Shaping a minibinder against a CGGC domain

A phenylalanine on one strand of the target offers a greasy foothold in a site otherwise rich in lysines and arginines. The target was a CGGC domain-containing protein from Bacillota, possibly just one domain of it, and the binder had 87 residues.

Target: MKKIAVLRCLRVSASCTGSGCLRAMNEKTGAFERYGDETLQAVAFFTCNGCKENKLPNQEGINKKIERIKKINPDALHLSNCTMPKDEGGSRVICPVIKKLEDEFTAAGITVVRGTH

Starting binder: GKLIIDKLFKYGGRVIMRILIYELSDDVTVKQLNEFKDRLYELADEEPSIPFIDSHAYKGKLHIEYSSSDDEDVKQAIEDIVEDIFN

The two are predicted to dock like this:
């Protein structure tokens, strides 16, 4: 059994329910195809709260959720597609705040996978 | 604050995630938000049916996201914390 966490972008949290990512995990489609026949368990689904659009910036709160995810110690953490918005040229570019989270989780030994469905 | 949204995600008849969204007053502080987050983590540590719970504030609303059953006792515990911290 593999323990899977999913991180999504704050900008979609008002309208996105996460159902696409959870469905892809359950059906092993998209980036979740990498797990083959293994059983997957969703152990965390969480939102970045370090976006510049957030009028209450809260680095302490971001640090708390990083430590919480480390305690859970998932086998992999997937970055939702929304964390890599398309730039003006149409290329997907990872949000700088999300990139810092990716680096932090990688440094803690957590496998980070870019992509969901 | 007032509960605005309560969404359950079910797959195969099982709840796999729940999202609660509450209104926040204009005078909410980062200290309150972090105290709330600590209280949610304490709840998850004592409740084996909640492997993960987290919160964030966005555009005047408190979002609470957790992986759990549709256990109404858990939802009530979260609401009690909302009332204690933000009321």
């Amino acid at each position: 059994m593999k323990k899977i966490a999913v991180l999504r972008c704050l900008r979609v949290s008002a309208s996105c329910t996460g159902s696409g990512c959870l469905r892809a995990m359950n059906e092993k489609t998209g980036a979740f195809e990498r797990y083959g026949d293994e059983t997957l368990q969703a152990v965390a689904f969480f939102t970045c709260n370090g976006c510049k659009e957030n009028k209450l910036p809260n680095q302490e709160g971001i640090n708390k959720k990083i430590e919480r995810i480390k305690k859970i110690n998932p086998d992999a953490l997937h970055l939702s597609n929304c964390t890599m918005p398309k730039d003006e040229g149409g290329s997907r570019v990872i949000c700088p705040v999300i990139k810092k989270l990716e680096d932090e989780f990688t440094a803690a030994g957590i496998t980070v996978v870019r992509g969901t469905h | 604050g007032k509960l605005i949204i309560d969404k359950l995600f079910k797959y195969g008849g099982r709840v796999i995630m729940r999202i609660l969204i509450y209104e926040l007053s204009d005078d909410v502080t980062v200290k309150q938000l972090n105290e709330f987050k600590d209280r949610l983590y304490e709840l998850a540590d004592e409740e084996p049916s909640i492997p993960f719970i987290d919160s964030h504030a966005y555009k005047g609303k408190l979002h609470i996201e957790y992986s759990s059953s549709d256990d109404e006792d858990v939802k009530q515990a979260i609401e009690d914390i909302v009332e204690d911290i933000f009321n």

All structures and binding effects here are model predictions, and experiments might show otherwise. Each step mutated the baseline, meaning the best design so far. Mutations are always in the binder, and the residues they touch are the target's.

The first step was Y11F+P51V+Y58K. Binder Y11 lay against target N26, P51 grazed V43 and I72, and Y58 touched L10 and hydrogen-bonded to E53. The variant was predicted to bind far worse and was dropped. It could not be placed reliably on the target, so no single mutation could be blamed.

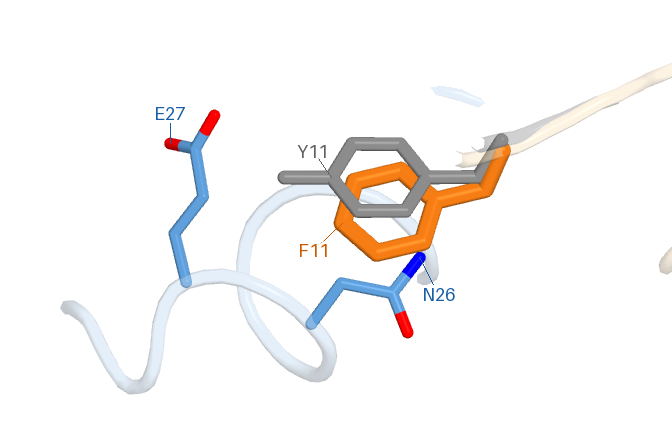
Y11F overlaid on the earlier pose near target N26 and E27, with the old side chain gray, the new one orange and target residues blue. Only one of the repeated predictions is pictured each time, with dashes for its possible hydrogen bonds; the text counts only contacts that most of the models share.

Next came K37M, in the binder's first helix, where the lysine rested against target G61 and K64, close to the like charge of K65. The modelled interface improved, and this became the baseline. Methionine touched G61, K64 and K65, while binder D54 gained a hydrogen bond to the backbone of target T47. Removing the charge probably relieved repulsion while keeping a long chain to lie against the lysines' hydrocarbon stems.

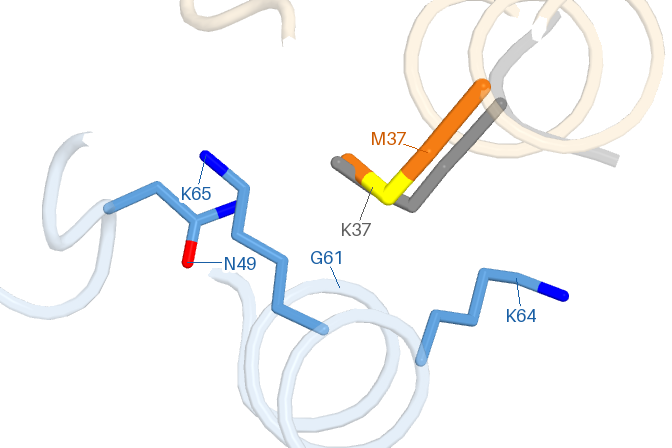
K37M with target G61, K64 and K65.

I16L+E65D changed two strand residues: I16 touched target L22, and E65 formed a salt bridge with R8. The pair was predicted to bind better and was carried forward. Both new residues kept the same partners, so the contacts did not explain the gain.

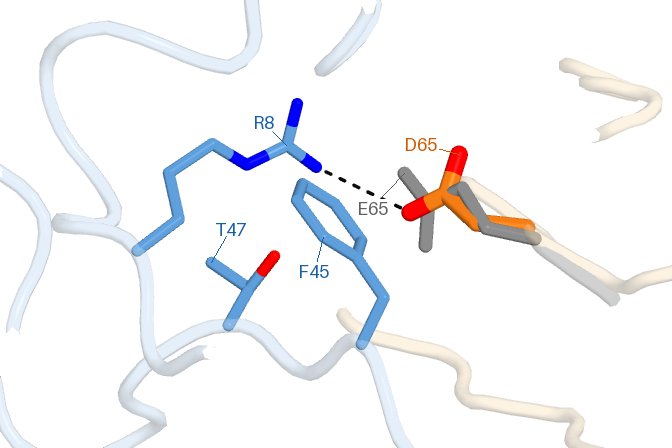
E65D with target R8, F45 and T47.

In F9Y+I19V+P51V, binder F9 had covered target S19, L22 and R23, I19 had met T17, and P51 had brushed A42 and V43. Predicted binding was about the same, so the baseline stayed. Tyrosine shifted to T17 and S19, the shorter V19 lost steady contact, and V51 remained marginal. These changes were either minor or offset one another.

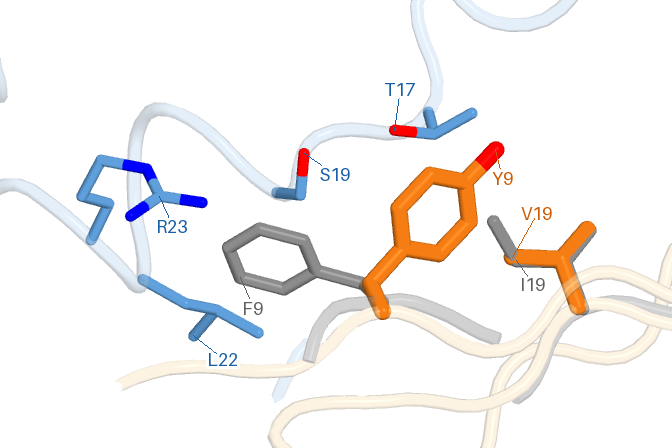
F9Y and I19V with target T17, S19, L22 and R23.

Y11F was then tested alone. On the binder's first strand, the tyrosine now lay along target R23, N26 and E27, hydrogen-bonding to E27. The modelled interface deteriorated, and the mutation was discarded. Phenylalanine touched L22 and R23 instead, suggesting that the hydroxyl had held the ring against the polar end of this target helix.

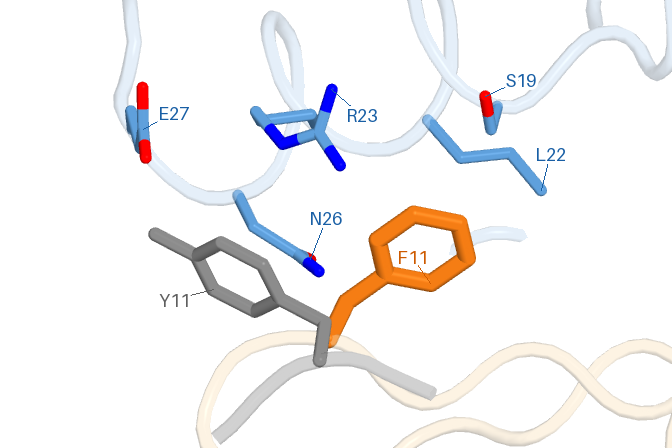
Y11F with target L22, R23, N26 and E27.

F9L+M17I+D38T altered the ring over target S19, L22 and R23, the methionine against L22 and F45, and an aspartate paired with K64. This design was predicted to bind worse and was set aside. Binder L9 only skimmed T17 and S19, I17 kept its partners, and T38 hydrogen-bonded to K64. Either the smaller side chain at 9 or the lost salt bridge could have been responsible.

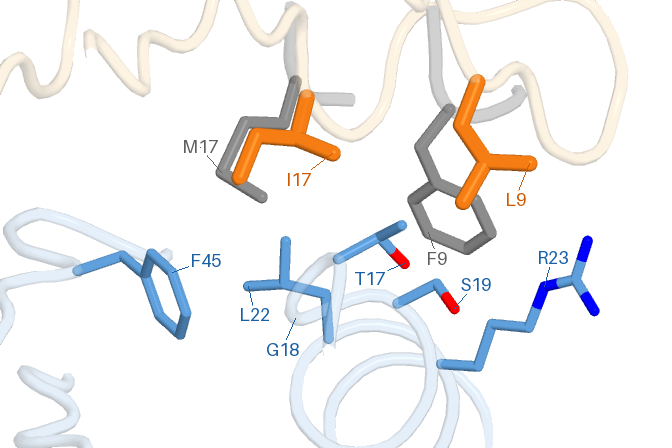
M17I and F9L with target S19, L22, R23 and F45.

The following step was L33F+D54W. Binder L33 just reached target L56, whereas D54, on the third strand, touched F46, bonded to the T47 backbone and paired with K65. The modelled interface deteriorated sharply, leaving the baseline in place. F33 grazed N58, and tryptophan spread over A44, F45, F46, K65, R68 and I69. That broad contact probably could not repay the lost polar bonds, including one from binder N34 to target E60.

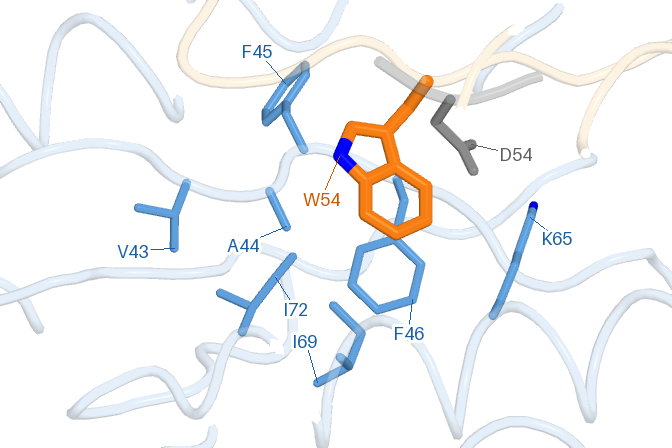
D54W with target A44, F45, F46, K65 and I69.

Then came V30I+S55D+A57V. Binder V30 sat against target L56 and N58, S55 made a backbone hydrogen bond to K65, and A57 lightly touched L10 and N54. Predicted binding improved, making this the new baseline. I30 retained N58, D55 kept the backbone bond, and V57 stayed peripheral, while binder Y58 traded target R11 for A14. Extra negative charge near K65 may have helped, though no mutation was isolated.

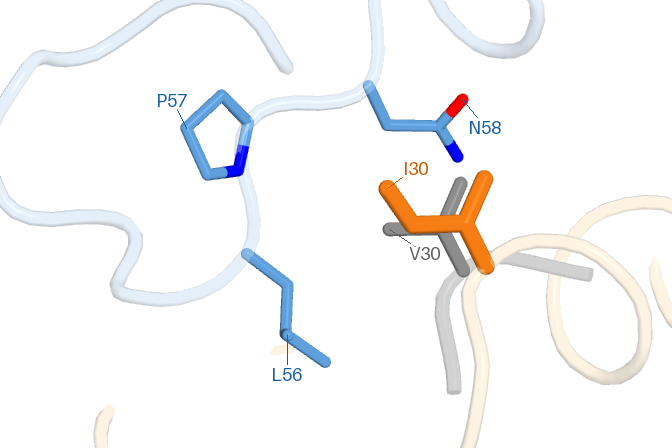
V30I with target L56, P57 and N58.

N34E+F52M+D65W reached across the site. Binder N34 hydrogen-bonded to target N58 and E60, F52 covered the stretch from A42 to F45, and D65 paired with R8. The variant was predicted to bind much worse and was rejected. E34 lay against E60 and K64 without those hydrogen bonds, M52 lost F45, and W65 touched R8, T17 and F45 with no salt bridge. Any of these losses could have contributed, as could putting an acid beside E60.

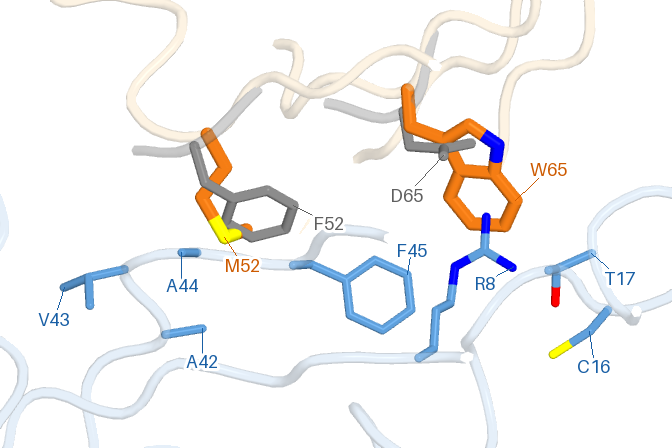
F52M and D65W with target R8, T17 and A42 to F45.

In I30K+H63Y, the isoleucine had rested on target N58, and the histidine had only brushed S13 and A14. The modelled interface deteriorated, so neither was kept. Lysine touched L56 and bonded to the P57 backbone, and tyrosine settled against A14. These contacts did not account for the decline, although added positive charge may suit this basic target poorly.

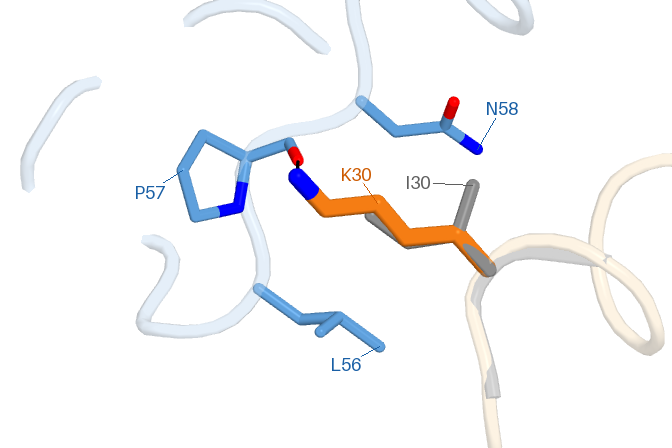
I30K with target L56, P57 and N58.

Y41R+D65Q replaced a tyrosine lying against target R68 and the aspartate paired with R8. A large drop in predicted binding followed, and the baseline held. Binder R41 still touched R68, now setting like charges together, while Q65 made only faint contacts around R8. Both mutations plausibly worsened the charge match.

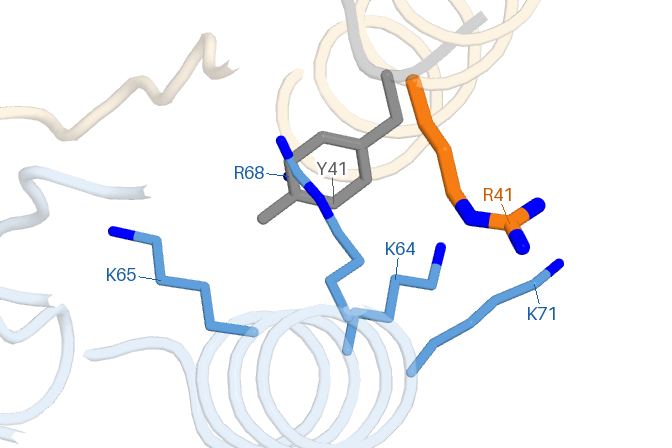
Y41R with target K64, K65, R68 and K71.

D45E lengthened an acid on the binder's first helix that bridged target R68 and K71. It was predicted to bind worse and was not retained. Glutamate paired with K71 alone, suggesting that the shorter aspartate placed its charge better between the two.

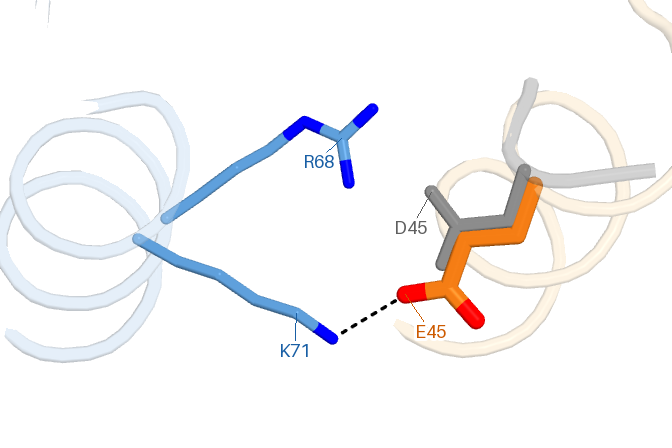
D45E with target R68 and K71.

N34Y changed the helix asparagine that hydrogen-bonded to target N58 and E60 and lay against K64. The modelled interface deteriorated severely, and the mutation was dropped. No dependable binding arrangement emerged; a bulky ring may not fit where the small amide did.

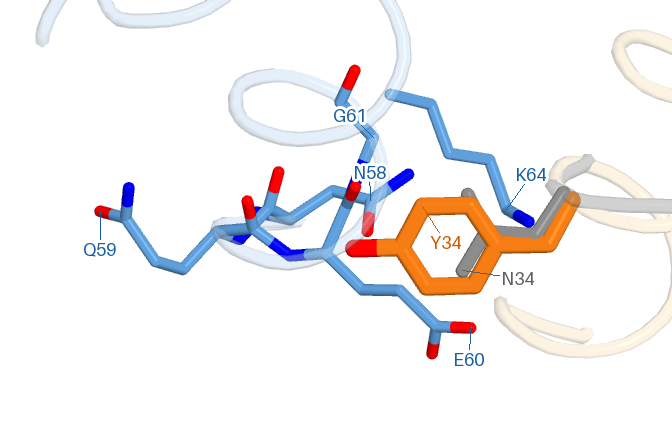
N34Y overlaid on the earlier pose near target N58, E60 and K64.

N34R put a positive charge at the same position, beside target N58, E60 and K64. This too was predicted to bind far worse and was discarded. Its placement was again uncertain, despite the chance to pair with E60. Together, the substitutions at binder position 34 suggested a need for asparagine's compact size and hydrogen-bonding geometry.

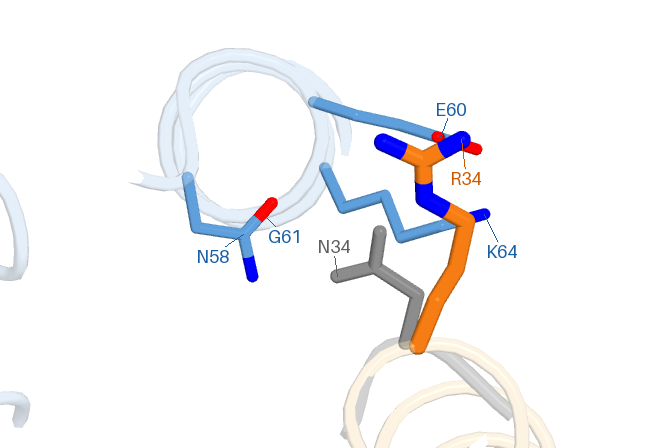
N34R overlaid on the earlier pose near target N58, E60 and K64.

Y11K+F52Y+D55S changed the tyrosine bonded to target E27, the ring over A42 to F45, and the aspartate whose backbone bonded to K65. Predicted binding worsened, and the baseline stood. Binder K11 merely grazed N26, while Y52 and S55 preserved their contacts. Losing Y11 was a likely contributor, given the result of Y11F alone.

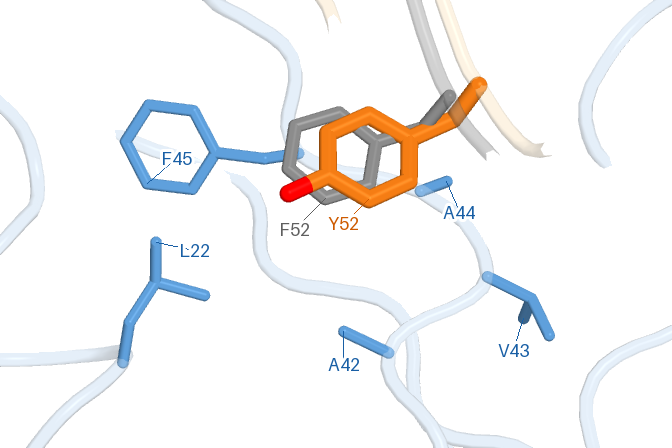
F52Y with target A42 to F45.

The next step was F9L+H56N+H63L. Binder F9 covered target S19, L22 and R23, H56 touched L10 and hydrogen-bonded to S13 and T47, and H63 skimmed S13 and A14. The modelled interface deteriorated greatly, so the variant was abandoned. L9 scarcely reached T17, N56 kept L10 and T47 but lost S13, and L63 stayed marginal. Binder Y11 also lost its bond to target E27. The smaller residues at 9 and 56 probably spanned their patches less well.

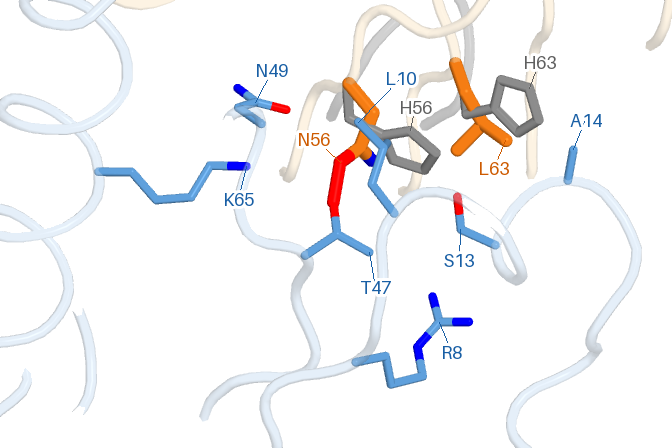
H56N and H63L with target L10, S13, A14 and T47.

F9Y+L16I+D38E made conservative swaps at the ring over target S19, L22 and R23, the leucine against L22, and the acid paired with K64. It was predicted to bind far worse and was rejected. Binder Y9 lost R23 and F52 lost V43, but I16 and E38 kept their partners. Such small contact changes left the size of the drop unexplained.

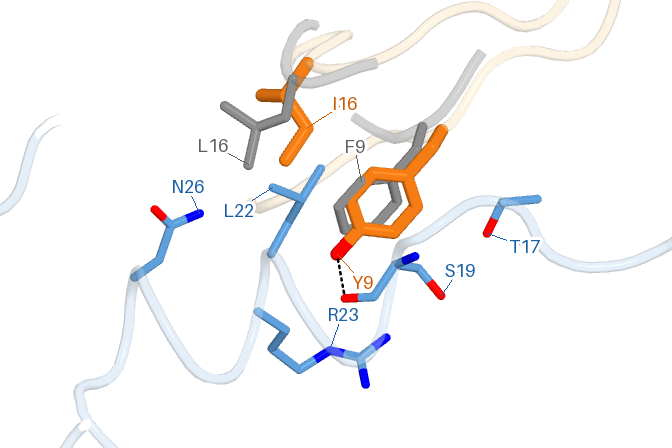
F9Y and L16I with target S19, L22 and R23.

The best design overall therefore carried I16L+V30I+K37M+S55D+A57V+E65D. It was predicted to bind far better than the start, with a confidently modelled interface.

Final binder: GKLIIDKLFKYGGRVLMRILIYELSDDVTIKQLNEFMDRLYELADEEPSIPFIDDHVYKGKLHIDYSSSDDEDVKQAIEDIVEDIFN

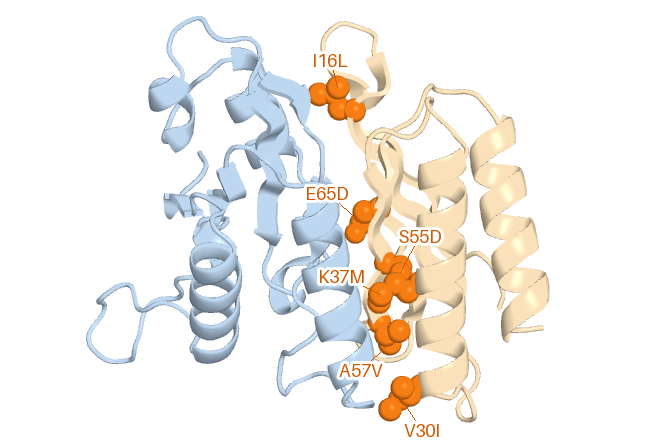
The final complex, with the target pale blue, the binder pale orange and side chains that differ from the start as orange spheres.

For this target, the predictions favor acids facing its basic residues: binder D45 between target R68 and K71 and, on evidence from combined mutations, D38 at K64, D54 at K65 and D65 at R8. Beside target K64 and K65, they favor neutral methionine over lysine at binder position 37. Binder F9, L16, M17 and F52 supply hydrophobic cover around target L22 and F45. Hydrogen bonds appear to need well-fitted side chains: binder N34 for target N58 and E60, Y11 for E27 and, less certainly, H56 for S13 and T47. The predictions argue against larger residues at binder position 34, a longer acid at 45 and loss of the tyrosine at 11, and more tentatively against adding positive charge or trading salt bridges for bulky rings.